The target is Exocyst complex component 5.

Target sequence: MTNHYFSTYVEDLEQEPFDAIDFVERLAWRLTGGKDDINVTDLKTKFEEEIGNLQMLSEQFQSKINSLEQQCSNDKREYLNVLHKLHEQNADAMDKLKQLDSTMQTVSTKVVHLGDQLESVHLPRARANEALQLMKHFDEFLADQPLSSDIFTDPDRLLESAVMIQKLSSISQELAKDKYSNVQIRITHKYDEIERLMLEEFVRAHRQGNWRRMHEIAAILADFKGYSQCLDAFIEHMQINAFRGDNVFDDILSLCQKTKPMLKEIFPNPDQVMSKLILNLFRGKLQEVIKTKLSDSENDLEAYLTTVYDLYS

Starting binder: SKELEKEKEEMKKKIKKLYKYLLSKAPPSKHKLLFSIYRLILFLVDEFGPGSPIVQFFTRVMIMIAN

Backbone model:
């Protein structure tokens, strides 16, 4: 009786839009069993009973509402406690990472110090052998004979010859020009040759997609006097066929995004190389777009462009 | 590092406000070009930092394009 009766009440009360007059009228009809001949006192008694039933139903809904609100409050509190615990665990994990990093820095410092102690014997012998090799190869340049040493004639030893010629070039610049001008000329000539061969091998490795080889070459080229010019030549090579759209800024962004991971893997100075790429793209294509799209020729813009170019060059 | 990322995001918000302003003033024929340089500037903020001369340069170019 009560469960079926409450289910019927709920259905009537849930109607949208709710009409209280219609509800009472339907209720009156149900209470009388559809009979038209009804005593007013009897109907009053039945309505008084139904008011009590509605009050009980209201109390039951309020009790259920209160129970659900308490459950929500408890669940919210538990959720906040879990959130706080996770925050504490994250903070503790971050502190442990900082402690690990500090420990690794301490161990690294101790390893370097131990390495310095071991080097106190090995470094003088290694430096003496390096000096002997430098003197041997310097004597080769002093002689008026073609270079016969394998380091300068074997194509597979290009990277070794690059390291050697860079050192020989540095030494030759400290010598008196009146006594050693011929040696200085020969060393400079070989230096330029090796620099050119290194760039050619770098471009070849780029065509082959061999980033490891490119990294090896770039690390050595970074110490050469013409490194900036080598970078400019490589950057110009990369730009071939890069600009085919209508919008130079989209083309620049696309090229930079495609090139960024390559530069990070290959070069010791990837941010500087990216800066040179962007500025060289401006020199070639963007400057033409600026002149065409911006009919106002302003000396401020040209001066500012020169300043930015010089700052990054 | 968290300080640098906050500065980058703050700069990106400023550039977005400037872009929206310039877009409202520029003729429709320039709208694609303004969007393209705006995207490039956002990339450059991530790469070189918010105060870099390169970011300042391209921001000035974006302003000139809108005029």
């Amino acid at each position: 009786m009560t469960n079926h009766y409450f289910s019927t009440y709920v259905e009537d009360l849930e109607q949208e839009p709710f009409d209280a007059i219609d509800f009472v009228e339907r209720l009156a009809w149900r209470l009388t069993g559809g009979k038209d001949d009804i005593n007013v006192t009897d109907l009053k008694t039945k309505f008084e009973e139904e008011i009590g039933n509605l009050q009980m139903l209201s109390e039951q809904f309020q009790s259920k509402i209160n129970s659900l609100e308490q459950q929500c409050s408890n669940d919210k509190r538990e959720y906040l406690n879990v959130l706080h615990k996770l925050h504490e665990q994250n903070a503790d994990a971050m502190d442990k990472l900082k402690q690990l990093d500090s420990t690794m820095q301490t161990v690294s410092t101790k390893v370097v110090h131990l390495g310095d102690q071991l080097e106190s014997v090995h470094l003088p012998r290694a430096r003496a052998n390096e000096a002997l090799q430098l003197m041997k190869h310097f004597d080769e340049f002093l002689a008026d004979q073609p270079l016969s040493s394998d380091i300068f004639t074997d194509p597979d030893r290009l990277l070794e010859s690059a390291v050697m010629i860079q050192k020989l070039s540095s030494i030759s610049q400290e010598l008196a020009k009146d006594k050693y001008s011929n040696v200085q000329i020969r060393i400079t000539h070989k230096y330029d040759e090796i620099e050119r061969l290194m760039l050619e091998e770098f471009v070849r490795a780029h065509r082959q997609g061999n980033w490891r080889r490119m990294h090896e070459i770039a690390a050595i080229l970074a110490d050469f006097k013409g490194y900036s010019q080598c970078l400019d030549a490589f950057i110009e090579h990369m730009q071939i066929n890069a600009f085919r759209g209508d919008n130079v800024f989209d083309d620049i962004l696309s090229l930079c995004q495609k090139t960024k991971p390559m530069l990070k893997e290959i070069f010791p100075n990837p941010d500087q190389v990216m800066s040179k790429l962007i500025l060289n793209l401006f020199r070639g294509k963007l400057q033409e777009v600026i002149k065409t799209k911006l009919s106002d020729s302003e000396n401020d813009l040209e001066a500012y462009l020169t300043t930015v170019y010089d700052l990054y060059s | 590092s968290k300080e640098l990322e906050k500065e980058k995001e703050e700069m990106k918000k400023k550039i977005k406000k400037l872009y929206k302003y310039l877009l409202s003033k520029a003729p429709p024929s320039k709208h694609k070009l303004l969007f393209s340089i705006y995207r490039l500037i956002l990339f450059l903020v991530d790469e070189f930092g918010p105060g870099s001369p390169i970011v300042q340069f391209f921001t000035r170019v974006m302003i000139m394009i809108a005029n």

All structures here were modeled, so every effect on binding is a prediction rather than a measurement.

## Mutant 1: p.Arg60Lys

Binder Arg60, on helix 3, formed a salt bridge with target Asp300 and rested against Tyr304. Replacing it with lysine was predicted to be harmless, with no real gain, so the parent sequence stayed. Lys60 only grazed Tyr304 and made no salt bridge, suggesting that the Asp300 pairing contributed little.

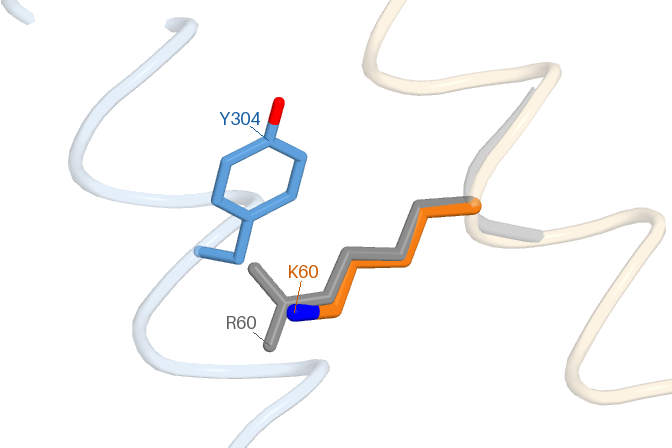
Close-up of p.Arg60Lys by target Tyr304, with the old side chain gray, the new one orange and target residues blue. These views use one predicted model apiece and draw its polar contacts as dashes; a bond that most other predictions lack is treated as absent in the text.

## Mutant 2: p.Leu33Gln, p.Phe48Leu

On binder helix 2, Leu33 touched target Phe249, while Phe48 lay against target Met274, Ser275 and Ile278. The pair was predicted to be helpful and entered the parent sequence. Gln33 brushed target Asn247, Phe249 and Lys293, and Leu48 kept only Ile278. These lighter contacts did not explain the gain, and neither mutation was tested alone.

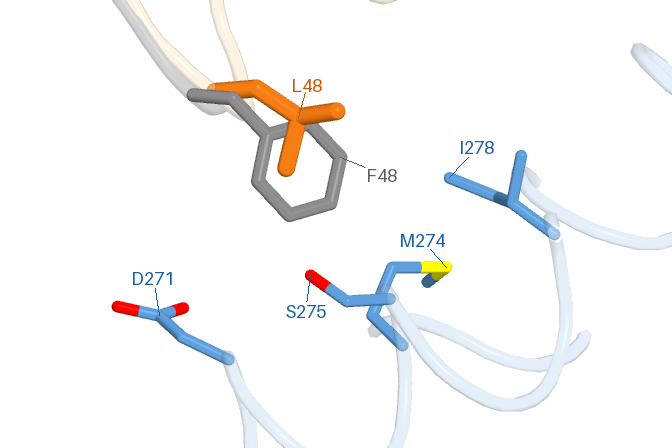
Close-up of p.Phe48Leu with target Asp271, Met274, Ser275 and Ile278.

## Mutant 3: p.Leu40Phe

Binder Leu40, midway along helix 2, contacted target Ile252 and Leu253. Phenylalanine was predicted to be harmful and was dropped. The ring kept both contacts and reached target Ile278, so lost packing was not the explanation. Its bulk may have fitted poorly among the neighboring side chains of this parent sequence.

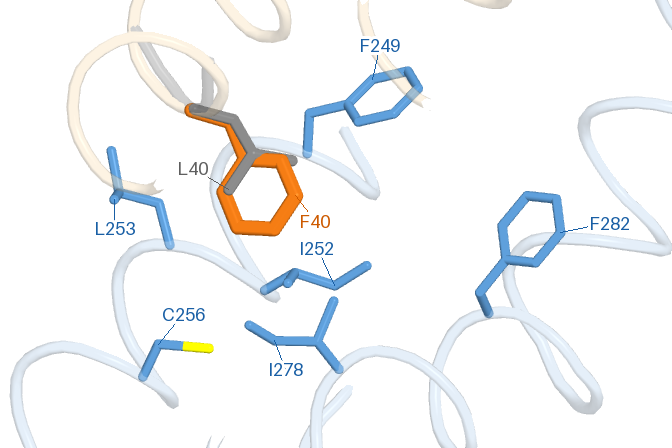
The p.Leu40Phe site among target Phe249, Ile252, Leu253 and Ile278.

## Mutant 4: p.Ser36Leu, p.Leu48Ala, p.Pro53Lys

Binder Ser36, on helix 2, hydrogen-bonded to target Asn247 and Asp250, and binder Leu48 touched target Ile278. Pro53, on binder helix 3, met target Val308 and Tyr312 and had a backbone hydrogen bond to Tyr304. Together the mutations were predicted to be very harmful and were discarded. The binder could no longer be placed reliably. Lost hydrogen bonds, reduced packing or a charge beside a hydrophobic patch could each have contributed.

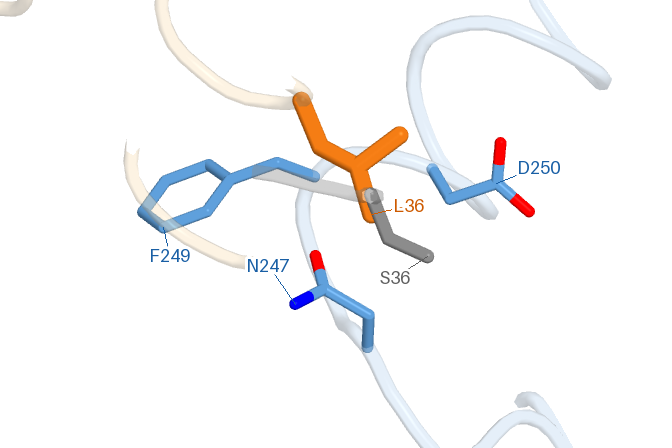
View of p.Ser36Leu with target Asn247, Phe249 and Asp250.

## Mutant 5: p.Arg39Ile

From helix 2, binder Arg39 made a salt bridge to target Asp250 and leaned on Leu253. This single mutation was predicted to be severely harmful and was not kept. No dependable binding mode emerged. Isoleucine is short and uncharged, so losing the Asp250 pairing was the likely cause.

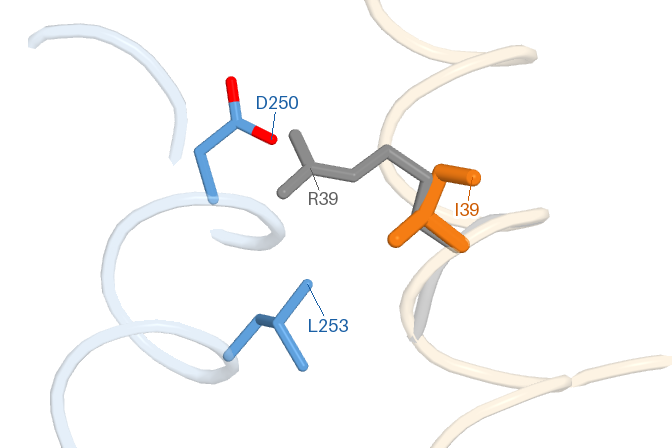
Close-up of p.Arg39Ile beside target Asp250 and Leu253.

## Mutant 6: p.Glu47Gln, p.Ser52Tyr

Binder Glu47, on helix 2, formed a salt bridge with target Lys260 but also sat near the like-charged Asp271. Ser52, in a binder loop, grazed target Tyr312. The predicted effect was harmful, leaving the parent sequence unchanged. The binder shifted, Gln47 only skimmed target Lys260, Asp271 and Met274, and Tyr52 found no steady partner. A looser hold on Lys260 or the bulkier loop may have been responsible.

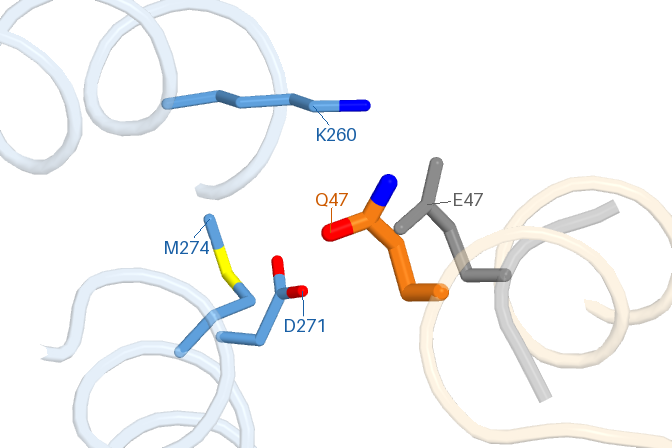
The p.Glu47Gln site with target Lys260, Asp271 and Met274.

## Mutant 7: p.Leu44Pro

Binder Leu44 sat within helix 2, against target Ile278. Proline there was predicted to be very harmful and was rejected. The modeled complex had no trustworthy arrangement. Proline lacks the backbone NH needed for helical hydrogen bonding, so it probably distorted a helix that carried much of the interface.

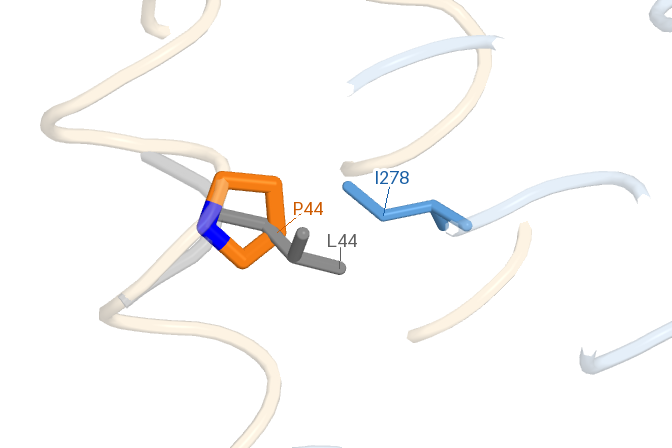
View of p.Leu44Pro next to target Ile278.

## Mutant 8: p.Gln33Arg, p.Leu40Phe, p.Phe57Leu

Binder Gln33 lightly touched target Asn247, Phe249 and Lys293, and binder Leu40 met target Ile252 and Leu253. Phe57, on binder helix 3, nestled against target Leu301, Tyr304 and Leu305. Predicted to be harmless but no better, the trio was not carried forward.

In a shifted pose, Arg33 lay on Phe249, Phe40 added target Ile278, and Leu57 lost Leu301. Binder Ile54 and Phe58 gained target Ser275 and Ile278, respectively, while binder Leu44 lost Ile278. Since p.Leu40Phe alone had been unfavorable, the accompanying changes apparently offset its cost.

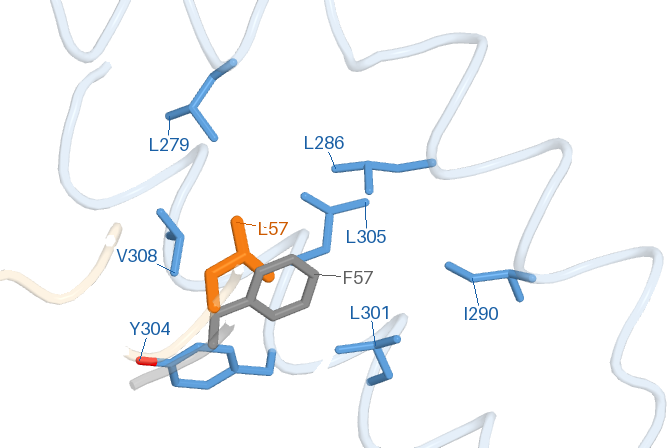
Close-up of p.Phe57Leu with target residues including Leu301, Tyr304 and Leu305.

## Mutant 9: p.Lys14Ala, p.Ile37Ala, p.Glu47Asn

Binder Lys14, on helix 1, had no steady target contact. On helix 2, Ile37 touched target Phe249, and Glu47 paired with target Lys260 near Asp271. This combination was predicted to be helpful and became the parent sequence.

Ala14 remained off the interface, Ala37 still reached Phe249, and Asn47 hydrogen-bonded to Lys260. The binder shifted, its Leu48, Ser52 and Pro53 engaging target Asp271, Tyr312 and Leu311, respectively, while its Leu44 and Phe58 lost some packing. Asparagine may have held Lys260 without repelling Asp271, and the smaller Ala37 may have let the helix resettle, but no mutation could be credited individually.

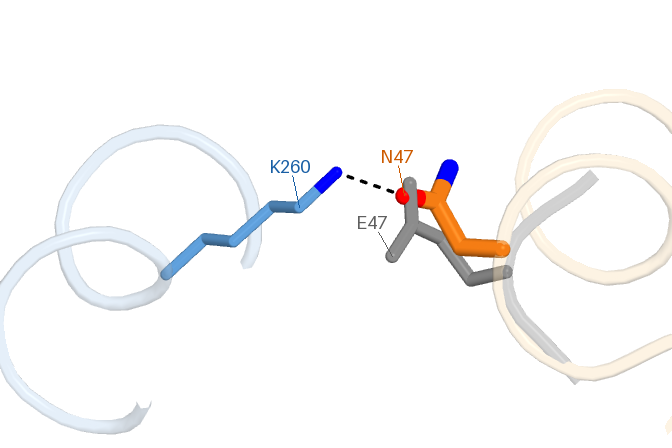
The p.Glu47Asn site beside target Lys260.

## Mutant 10: p.Asn47His, p.Gln56Ala, p.Val61Phe

Binder Asn47 hydrogen-bonded to target Lys260. On binder helix 3, Gln56 grazed target Tyr304, and Val61 fitted against target Phe249, Phe282 and Leu301. The set was predicted to be strongly harmful and was abandoned.

His47 preserved the hydrogen bond, and Ala56 touched target Asn90. Phe61 kept Phe249 but traded its other partners for target Leu286 and Ile290, while binder Ser52 and Pro53 lost their new contacts. A ring in a valine-sized space may have displaced helix 3, although the other mutations could not be excluded.

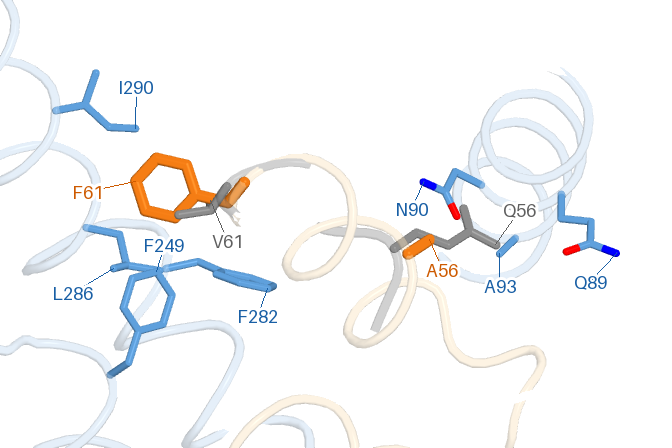
View of p.Val61Phe and p.Gln56Ala with target Asn90, Phe249, Phe282, Leu286 and Ile290.

## Mutant 11: p.Phe43Leu, p.Ile65Gln

Binder Phe43, on helix 2, covered target Leu253, Cys256, Gln257 and Met274. Ile65, late in binder helix 3, touched target Phe249. A very harmful effect was predicted, and the parent sequence stood. No reliable pose was found. Both mutations removed hydrophobic surface, so either might have cost the binder an anchor.

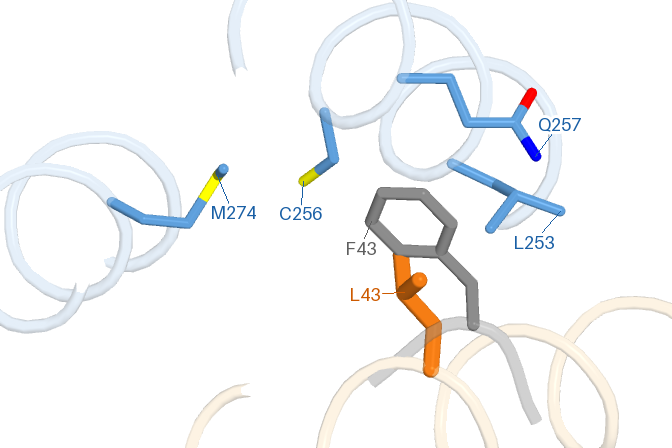
Close-up of p.Phe43Leu with target Leu253, Cys256, Gln257 and Met274.

## Mutant 12: p.Gln33Leu, p.Leu44Ile, p.Phe57Trp

Binder Gln33 now rested on target Phe249, and binder Leu44 just reached target Ile278. Binder Phe57 was surrounded by target Phe282, Leu301, Tyr304, Leu305 and Val308. The mutant was predicted to be highly harmful and was set aside.

Leu33 kept Phe249, and Ile44 pressed on Ile278 and Phe282. Trp57 reached target Leu286 and Ile290 and hydrogen-bonded to the Leu301 backbone, but lost Val308. Binder Pro53 and Val61 lost target Leu311 and Phe282, respectively. Tryptophan may have crowded its pocket, or beta-branched isoleucine may have strained helix 2.

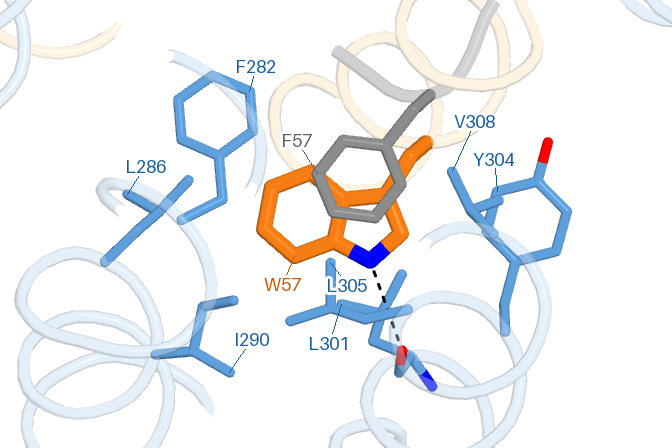
The p.Phe57Trp site among target Phe282, Leu286, Ile290, Leu301 and Tyr304.

## Mutant 13: p.Phe43Trp

Binder Phe43 lay across target Leu253, Cys256, Gln257 and Met274. Tryptophan was predicted to be helpful and joined the parent sequence. Trp43 retained those partners and extended to target Lys260. Binder Leu48 gained target Met274, although binder Gln33 and Ser52 lost contacts. The broader ring probably covered this partly polar surface more fully.

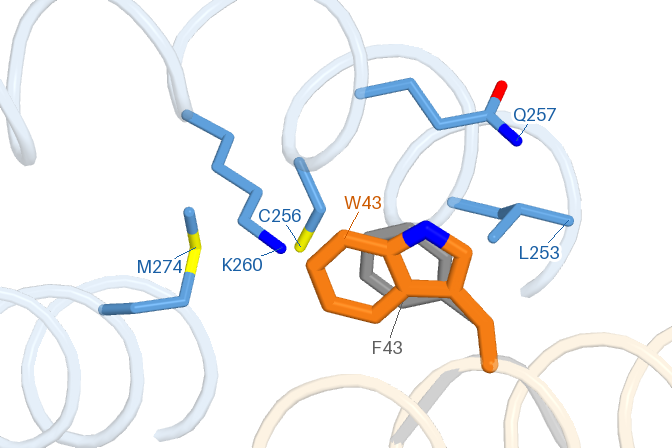
View of p.Phe43Trp with target Leu253, Cys256, Gln257, Lys260 and Met274.

## Mutant 14: p.Leu40Phe

Binder Leu40 still touched target Ile252 and Leu253. This time phenylalanine was predicted to be helpful, and it was kept. Phe40 held both partners and added target Ile278 and Phe249, the latter a contact it had lacked in mutants 3 and 8. Binder Gln33, Ile54 and Ile65 picked up target Phe249, Tyr312 and Val289, respectively, while binder Val61 lost Phe249. The intervening mutations, perhaps the smaller Ala37 one turn away, may have made room for the ring.

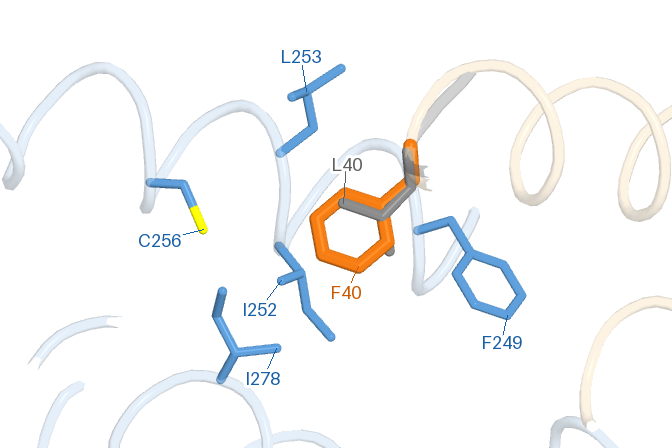
Close-up of p.Leu40Phe with target Phe249, Ile252, Leu253, Cys256 and Ile278.

## The resulting design

Mutant 14 was the best overall, with a confidently modeled interface and a large predicted improvement over the start. It carried p.Lys14Ala, p.Leu33Gln, p.Ile37Ala, p.Leu40Phe, p.Phe43Trp, p.Glu47Asn and p.Phe48Leu.

Final binder: SKELEKEKEEMKKAIKKLYKYLLSKAPPSKHKQLFSAYRFILWLVDNLGPGSPIVQFFTRVMIMIAN

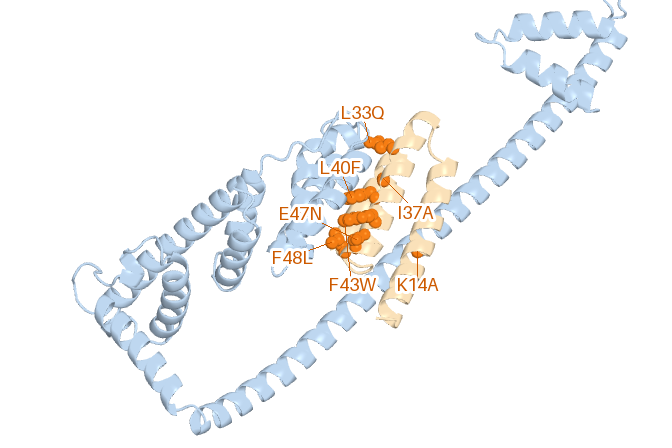
The final complex, with the target pale blue, the binder pale orange and side chains that differ from the start as orange spheres.

The predictions favored a hydrophobic face on binder helices 2 and 3. On helix 2, that meant Trp43 over target Leu253 and Cys256, and Phe40 between target Phe249 and Ile278, though Phe40 helped only once other positions had changed. On helix 3, binder Pro53, Ile54, Phe57, Phe58, Val61 and Ile65 covered a nonpolar surface that included target Phe249, Phe282, Leu301 and Tyr312.

At the polar edges, the favored design had binder Ser36 and a positive Arg39 facing target Asp250, and a neutral hydrogen-bonding residue at binder position 47 facing target Lys260. Binder position 60 tolerated lysine.

The clearest things to avoid were replacing Arg39 with a hydrophobic residue and putting proline inside helix 2. Larger side chains at binder positions 57 and 61, a smaller one at 43, a hydrophobic one at 36, and polar or charged ones at 53 and 65 also looked unfavorable, but were tested only alongside other mutations.